A glutamine on a helix of the target, a DUF1330 domain-containing protein from Pseudomonadota, sits where a helix and a strand of the starting 85-residue minibinder both reach the site. The rest of the site is a mix of helix and strand, with nonpolar side chains, a histidine, an aspartate and arginines. All structures and outcomes here are computed, and every statement about binding rests on a prediction rather than a measurement.

Target sequence: MTAFFVSRIKVKDPAKMQDYAAATGPTIAGHKGALVLRGRAVQTLIGEDAGLHMTSVVQFPDIEALTAWFNSPEYQQHAGLRDEAGDMQFVVYQDPSA

Starting binder sequence: GLTMPEEIKEFVEKFFKDKAKIEVKIDGDTVTVTSDDKDEERMDDLFEDLKLELLFEVMEIDKDLNYRPRFKEEDGKLKVTAKKV

Structure prediction before any mutation:
């Protein structure tokens, strides 16, 4: 059962966001993950506008790989940079049909 | 094709079209945006908007994230350094 997370991101520092993306991209690939898409927020159609700027969808072979990636030292060393770059929420999903 | 500084310059010129009169110069890896506009608060707001838009533009052009833009503001100028990692 494939797993993925969807991020909801409010950018605080665009340069640090670039640094974070560049530093963490290889860590995703190192755990057999792949960026499915990256999007920029355009509008909120329903619900309260949270002032979001960016989303990404990152897929892994299973939830164990995703969890191992998130808890890995090579990813977690960038947690400080992550928090400086933006306010982020990652929600993990599984695709029951995959 | 265009170098990353040339891509940034082209985007900056498009971003400021109909917003402000600016001059854009490339020196090596650095793109310098200069404005004679006396409304410093409005120009500061436009530079902040530009930084966010450049994040998306650079990420779209350079999908492997090989370039790291750096921003420095001084004396009504915005300097964007696009270093390859």
């Amino acid at each position: 059962m494939t797993a993925f997370f969807v991020s909801r991101i409010k950018v605080k520092d665009p340069a640090k966001m670039q640094d974070y993306a560049a530093a963490t991209g290889p860590t995703i690939a190192g755990h057999k993950g792949a960026l499915v898409l990256r999007g920029r927020a355009v509008q909120t159609l329903i619900g309260e506008d949270a002032g979001l700027h960016m989303t990404s969808v990152v897929q892994f072979p299973d939830i164990e790989a995703l969890t191992a990636w998130f808890n890995s030292p090579e990813y977690q060393q960038h947690a400080g940079l992550r928090d400086e770059a933006g306010d982020m929420q990652f929600v993990v999903y599984q695709d029951p049909s995959a | 094709g265009l170098t990353m500084p040339e891509e940034i310059k082209e985007f900056v010129e498009k971003f400021f079209k109909d917003k402000a009169k600016i001059e854009v110069k490339i020196d090596g890896d650095t793109v310098t945006v200069t404005s004679d506009d006396k409304d410093e608060e409005r120009m500061d707001d436009l530079f902040e908007d530009l930084k966010l838009e450049l994040l998306f533009e650079v990420m779209e052009i350079d999908k492997d994230l090989n370039y790291r833009p750096r921003f420095k503001e001084e004396d009504g100028k915005l300097k964007v350094t696009a270093k390859k990692v």

That glutamine is Gln18. At the start, the binder's second helix lays Leu52, Leu55, Phe56 and Met59 across a target surface that includes Val11, Pro14, Met17, Gln18, His53 and Met54. The following loop and third strand run along the target helix from Ala15 to Ala22. Every change below is made in the binder.

## Variant 1: Arg70→Phe

With Arg70→Phe, predicted affinity falls below that of the starting design. Arg70, on the binder's third strand, forms a salt bridge with target Asp19, and the variant cannot be placed reliably on the target. Phenylalanine offers a carboxylate no countercharge, so losing the pair is a likely cause.

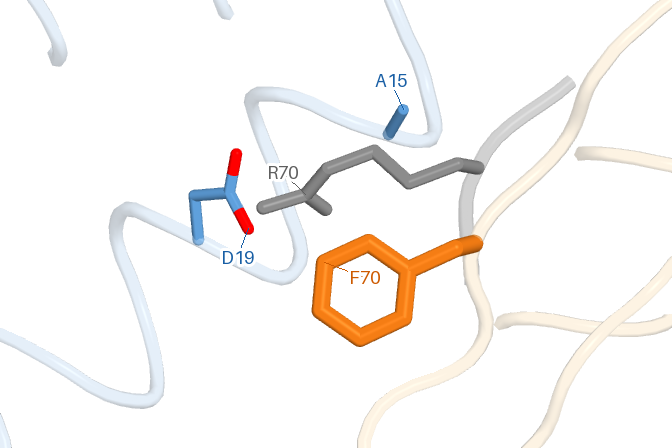
Arg70→Phe beside target Ala15 and Asp19, with the old side chain in gray, the new one in orange and target residues in blue. In every panel, a dashed line is a polar contact in that particular model; the discussion ignores those that don't recur across predictions.

## Variant 2: Arg68→Val

Arg68→Val ranks worse than the start. The arginine, also on the third strand, rests against target Ala22, while the valine variant yields no dependable model of the complex. A short, branched side chain may be a poor substitute for arginine's reach or charge.

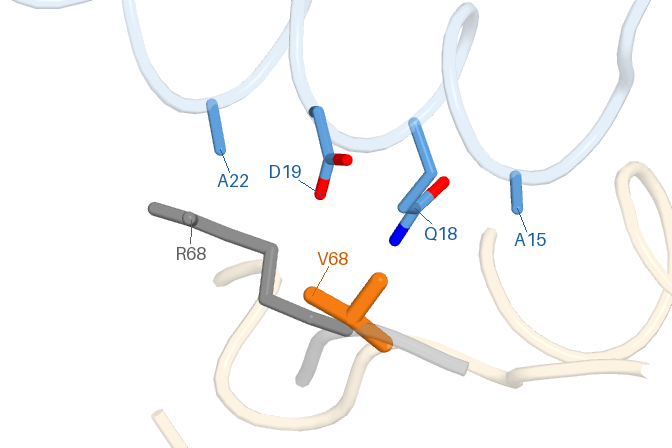
Arg68→Val with target Ala15, Gln18, Asp19 and Ala22.

## Variant 3: Glu53→Trp

Computed binding goes down with Glu53→Trp. The glutamate pairs with target Arg40 from the binder's second helix, and with tryptophan the binder's placement becomes uncertain. The change both removes a charge and adds a very bulky ring, so it does not show that the salt bridge itself is needed.

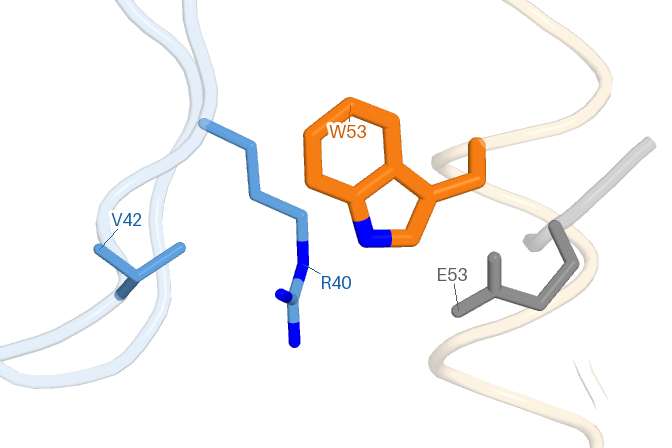
Glu53→Trp near target Arg40 and Val42.

## Variant 4: Pro69→Ile

Predicted affinity rises sharply with Pro69→Ile, and this variant becomes the best design so far. Proline lies against target Gln18, whereas isoleucine makes a backbone hydrogen bond to it. Proline has no amide hydrogen and fits poorly in most strands, so replacing it plausibly lets the third strand present its backbone to the glutamine. The gain comes even though binder Lys51, Met59 and Arg68 lose their packing against target Pro14, Gln18 and Ala22, respectively.

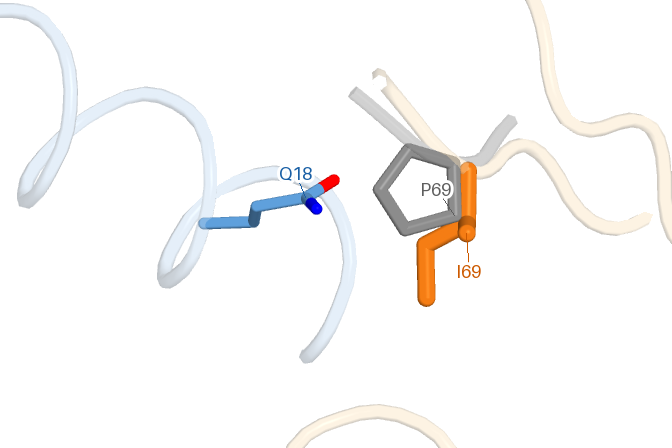
Pro69→Ile next to target Gln18.

## Variant 5: Phe71→Ile

Adding Phe71→Ile lowers predicted affinity, and the change is dropped. In the best design so far, the ring only grazes target Pro14 and Ala15, and isoleucine keeps no consistent contact. Binder Ile69 gains packing against target Gln18 without making up the difference. Even light coverage by the larger ring may be useful.

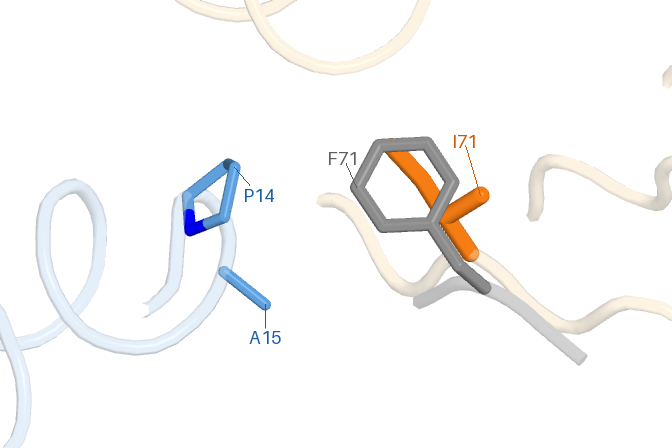
Phe71→Ile with target Pro14 and Ala15.

## Variant 6: Leu52→Val + Leu65→Phe

Leu52→Val + Leu65→Phe ranks better, and both changes are carried forward. In the binder's loop, Phe65 keeps leucine's contacts with target Ala21 and Ala22 and also reaches Gln18. On the binder's helix, Val52 stays against target His53 but lets go of Val11. Binder Lys51 regains target Pro14, and binder Met59 gains contact with target Met54.

Small alanine side chains leave a shallow surface that a flat ring could cover well. That is a plausible source of the gain, but neither change is tested alone.

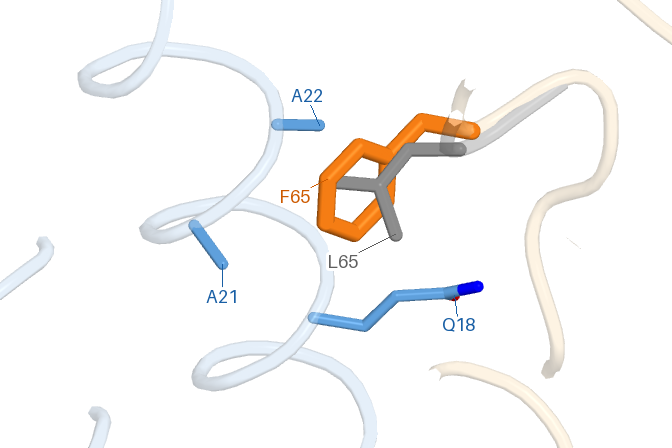
Leu65→Phe with target Gln18, Ala21 and Ala22.

## Variant 7: Leu55→Asn + Arg68→Leu

Predicted affinity is far lower with Leu55→Asn + Arg68→Leu, and no trustworthy bound arrangement emerges. Beforehand, binder Leu55 nestles among target Val11, Pro14, Met17, Gln18 and Met54, while binder Arg68 only brushes the target helix. Placing a polar amide in that largely nonpolar patch is the likelier problem, though the two changes cannot be separated.

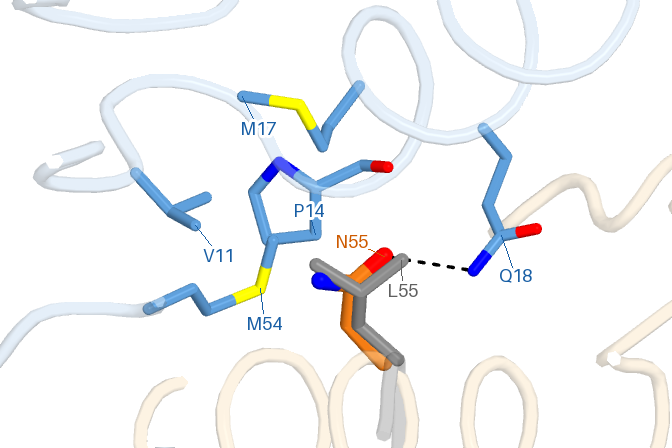
Leu55→Asn among target Val11, Pro14, Met17, Gln18 and Met54.

## Variant 8: Leu55→Trp + Met59→Leu

Leu55→Trp + Met59→Leu sends computed binding down steeply. Tryptophan touches the same target residues as the leucine it replaces, while Leu59 keeps target Arg38 but loses Met54. Binder Lys51 and Phe71 also come away from target Pro14 and Ala15. The large ring may wedge the surfaces apart, or the shorter side chain at position 59 may leave a gap.

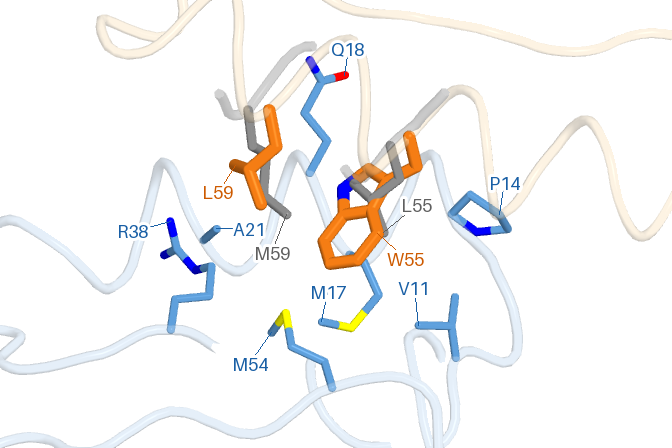
Leu55→Trp + Met59→Leu with target Val11, Pro14, Met17, Gln18, Ala21, Arg38 and Met54.

## Variant 9: Ala82→Leu

With Ala82→Leu, computed binding goes up, giving a new best design so far. Neither residue at this position on the binder's fourth strand makes lasting contact with the target, so the contacts do not explain the gain. Better packing within the binder is one possibility.

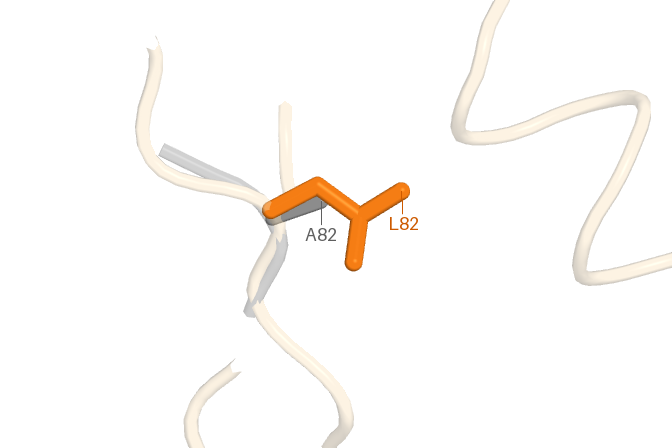
Ala82→Leu, with no target residue near enough to be drawn.

## Variant 10: Leu55→Lys + Asp62→Ala

Leu55→Lys + Asp62→Ala ranks far worse, and the complex can no longer be modelled with confidence. Asp62, in the binder's loop, has only a glancing contact with target Gln18, whereas Leu55 fills the nonpolar patch. The cost of burying lysine's charge is the natural suspect, although the loop change may contribute.

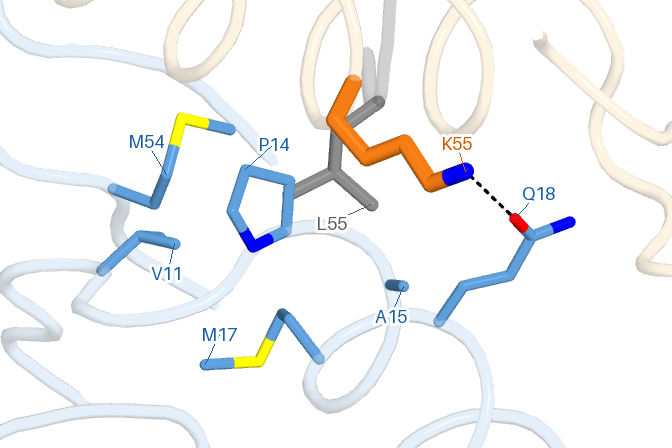
Leu55→Lys among target Val11, Pro14, Ala15, Met17, Gln18 and Met54.

## Variant 11: Tyr67→Phe

Tyr67→Phe leaves predicted affinity about the same, so tyrosine stays. Both residues hydrogen-bond to target Gln18 through the backbone, which probably explains why the side-chain hydroxyl is dispensable.

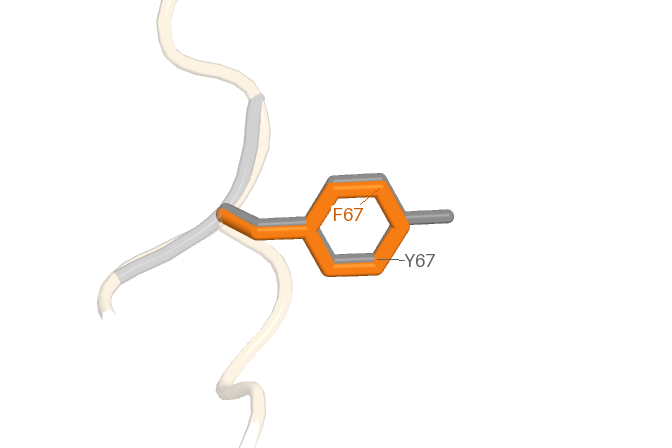
Tyr67→Phe, with no target residue close enough to appear.

## Variant 12: Glu53→Tyr

Glu53→Tyr ranks about level with the best design so far and is not kept. Tyrosine lies against target Arg40 in place of the salt bridge. Binder Val52 picks up target Val11, and binder Phe56 adds target Gly39 and His53. This packing may offset the lost charge pair. The earlier loss with tryptophan could therefore reflect its greater bulk or the different design it was made in.

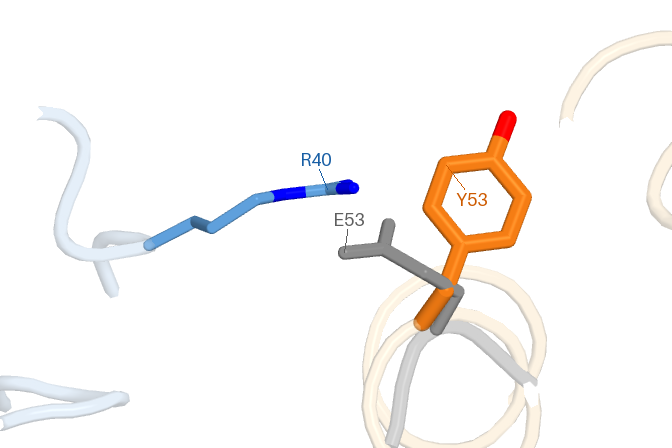
Glu53→Tyr beside target Arg40.

## Variant 13: Leu55→Val

Computed binding holds roughly steady with Leu55→Val, and leucine is retained. Valine reaches only target Pro14 and Gln18, giving up Val11, Met17 and Met54. Meanwhile binder Val52 gains target Val11, and binder Phe56 gains target Arg38 and Gly39. A smaller aliphatic residue seems acceptable here, perhaps because its neighbours compensate.

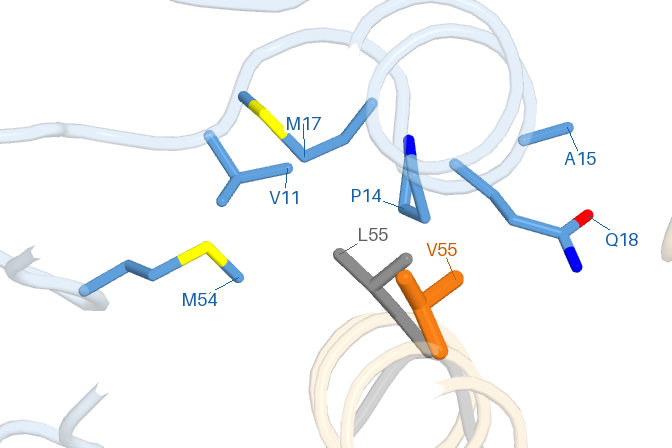
Leu55→Val with target Val11, Pro14, Ala15, Met17, Gln18 and Met54.

## Variant 14: Phe56→Leu

Predicted affinity is essentially unchanged by Phe56→Leu, which is not carried forward. Leucine keeps the ring's contacts with target Arg40 and Met54, suggesting that aromaticity is unnecessary. Binder Glu57 and Arg68 form new salt bridges with target Arg40 and Asp19, respectively. Binder Val52 gains target Val11, while binder Phe71 loses target Ala15.

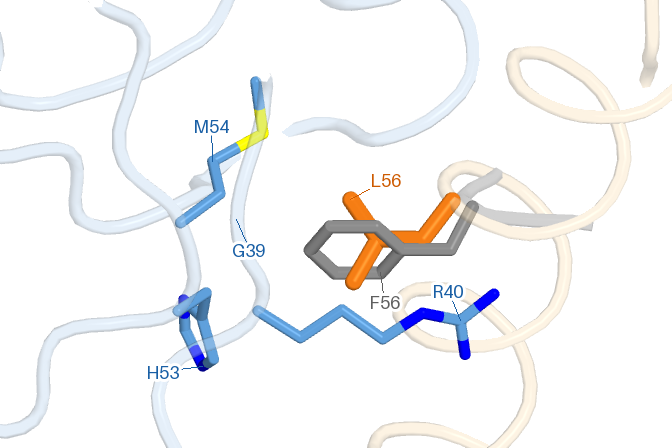
Phe56→Leu near target Gly39, Arg40, His53 and Met54.

## Variant 15: Phe65→His

With Phe65→His, predicted affinity falls a long way. Phenylalanine covers target Gln18, Ala21 and Ala22, but histidine settles against none of them, and binder Ile69 loses its packing against target Gln18 too. The smaller, more polar ring is probably a poor match for the alanine methyl groups. This single change shows how sensitive the prediction is to the loop position.

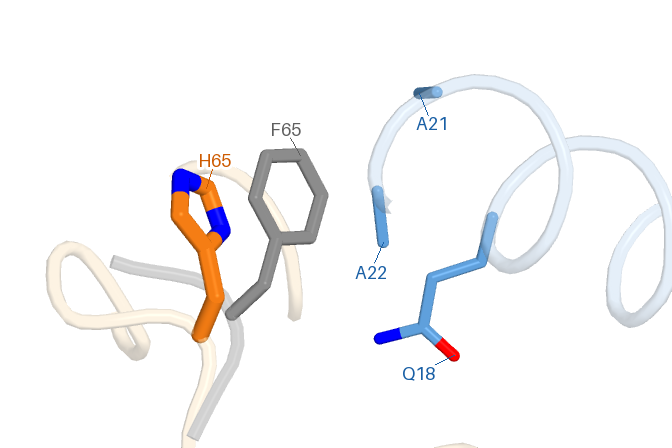
Phe65→His with target Gln18, Ala21 and Ala22.

## Variant 16: Phe56→Glu

Phe56→Glu ranks about the same, and phenylalanine stays. Glutamate still lies against target Arg40 and Met54 and adds a backbone hydrogen bond to Arg40. The salt bridge to that arginine passes from binder Glu53 to Glu57, and binder Val52 gains target Val11. The nearby positive charge may be why an acid is tolerated here.

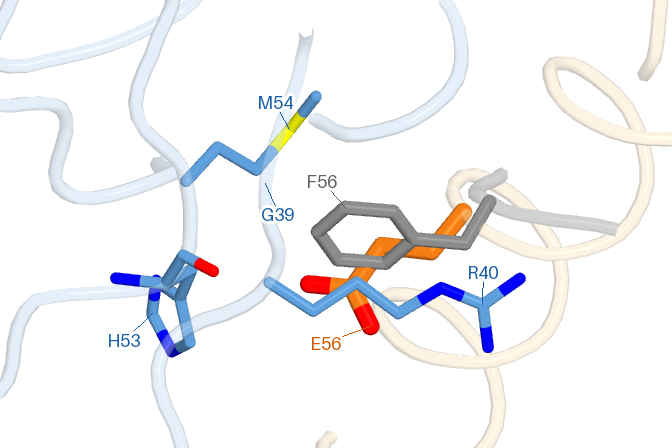
Phe56→Glu near target Gly39, Arg40, His53 and Met54.

## Variant 17: Glu53→Asp + Arg68→Leu

Predicted affinity is lower with Glu53→Asp + Arg68→Leu, so neither change is kept. Aspartate preserves the salt bridge to target Arg40. Leucine sits against target Gln18, where arginine only skimmed Gln18, Asp19 and Ala22, and binder Phe56 adds target Gly39 and His53. These contacts do not account for the decline, and either change could be responsible.

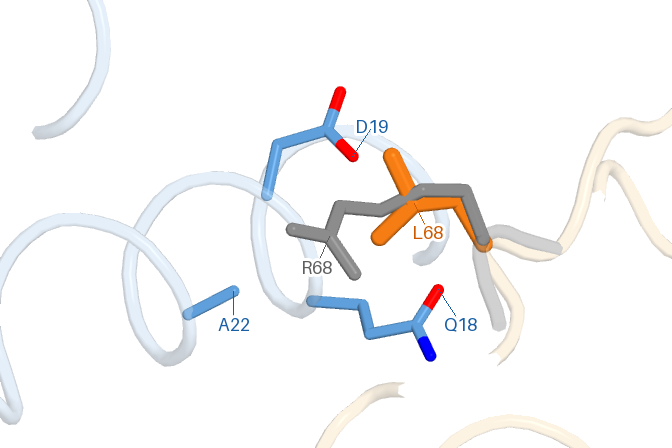
Arg68→Leu with target Gln18, Asp19 and Ala22.

## What the target wants

The best design overall is variant 9, which carries Leu52→Val + Leu65→Phe + Pro69→Ile + Ala82→Leu. Its predicted affinity is far higher than that of the start, and its interface is modelled with confidence.

Final binder sequence: GLTMPEEIKEFVEKFFKDKAKIEVKIDGDTVTVTSDDKDEERMDDLFEDLKVELLFEVMEIDKDFNYRIRFKEEDGKLKVTLKKV

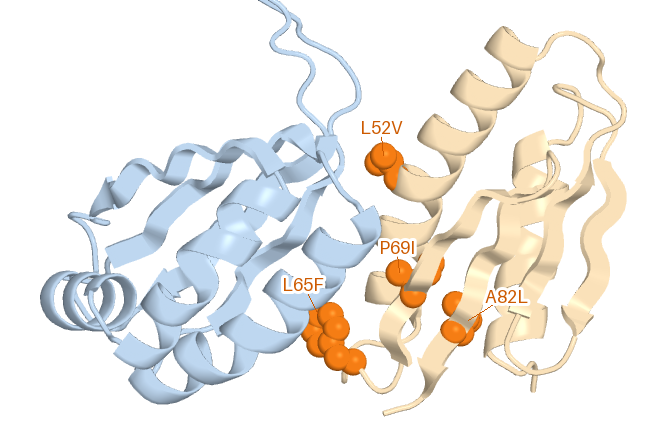
The whole final complex, with the target in pale blue, the binder in pale orange and the side chains that differ from the start as orange spheres.

The predictions favor a binder strand that offers backbone hydrogen bonds to target Gln18, here from positions 67 and 69, with isoleucine much preferred to proline at 69. They also favor nonpolar cover nearby: phenylalanine at binder position 65 over target Ala21 and Ala22, and leucine or valine at binder position 55 beside target Pro14. Histidine at 65 is best avoided. So, probably, are polar, charged or very large residues at 55, although each was tried alongside a second change.

On the binder's third strand, the predictions favor keeping Arg70 opposite target Asp19 and Phe71 near target Ala15. Binder Arg68 is also worth keeping, since every variant replacing it ranks worse, though only one isolates it. Away from the interface, leucine is favored over alanine at binder position 82.

There is more freedom around target Arg40. Binder position 56 accepts phenylalanine, leucine or glutamate, and position 53 accepts glutamate or tyrosine, with little difference in predicted affinity. Tryptophan at 53 is disfavored, at least in the starting design.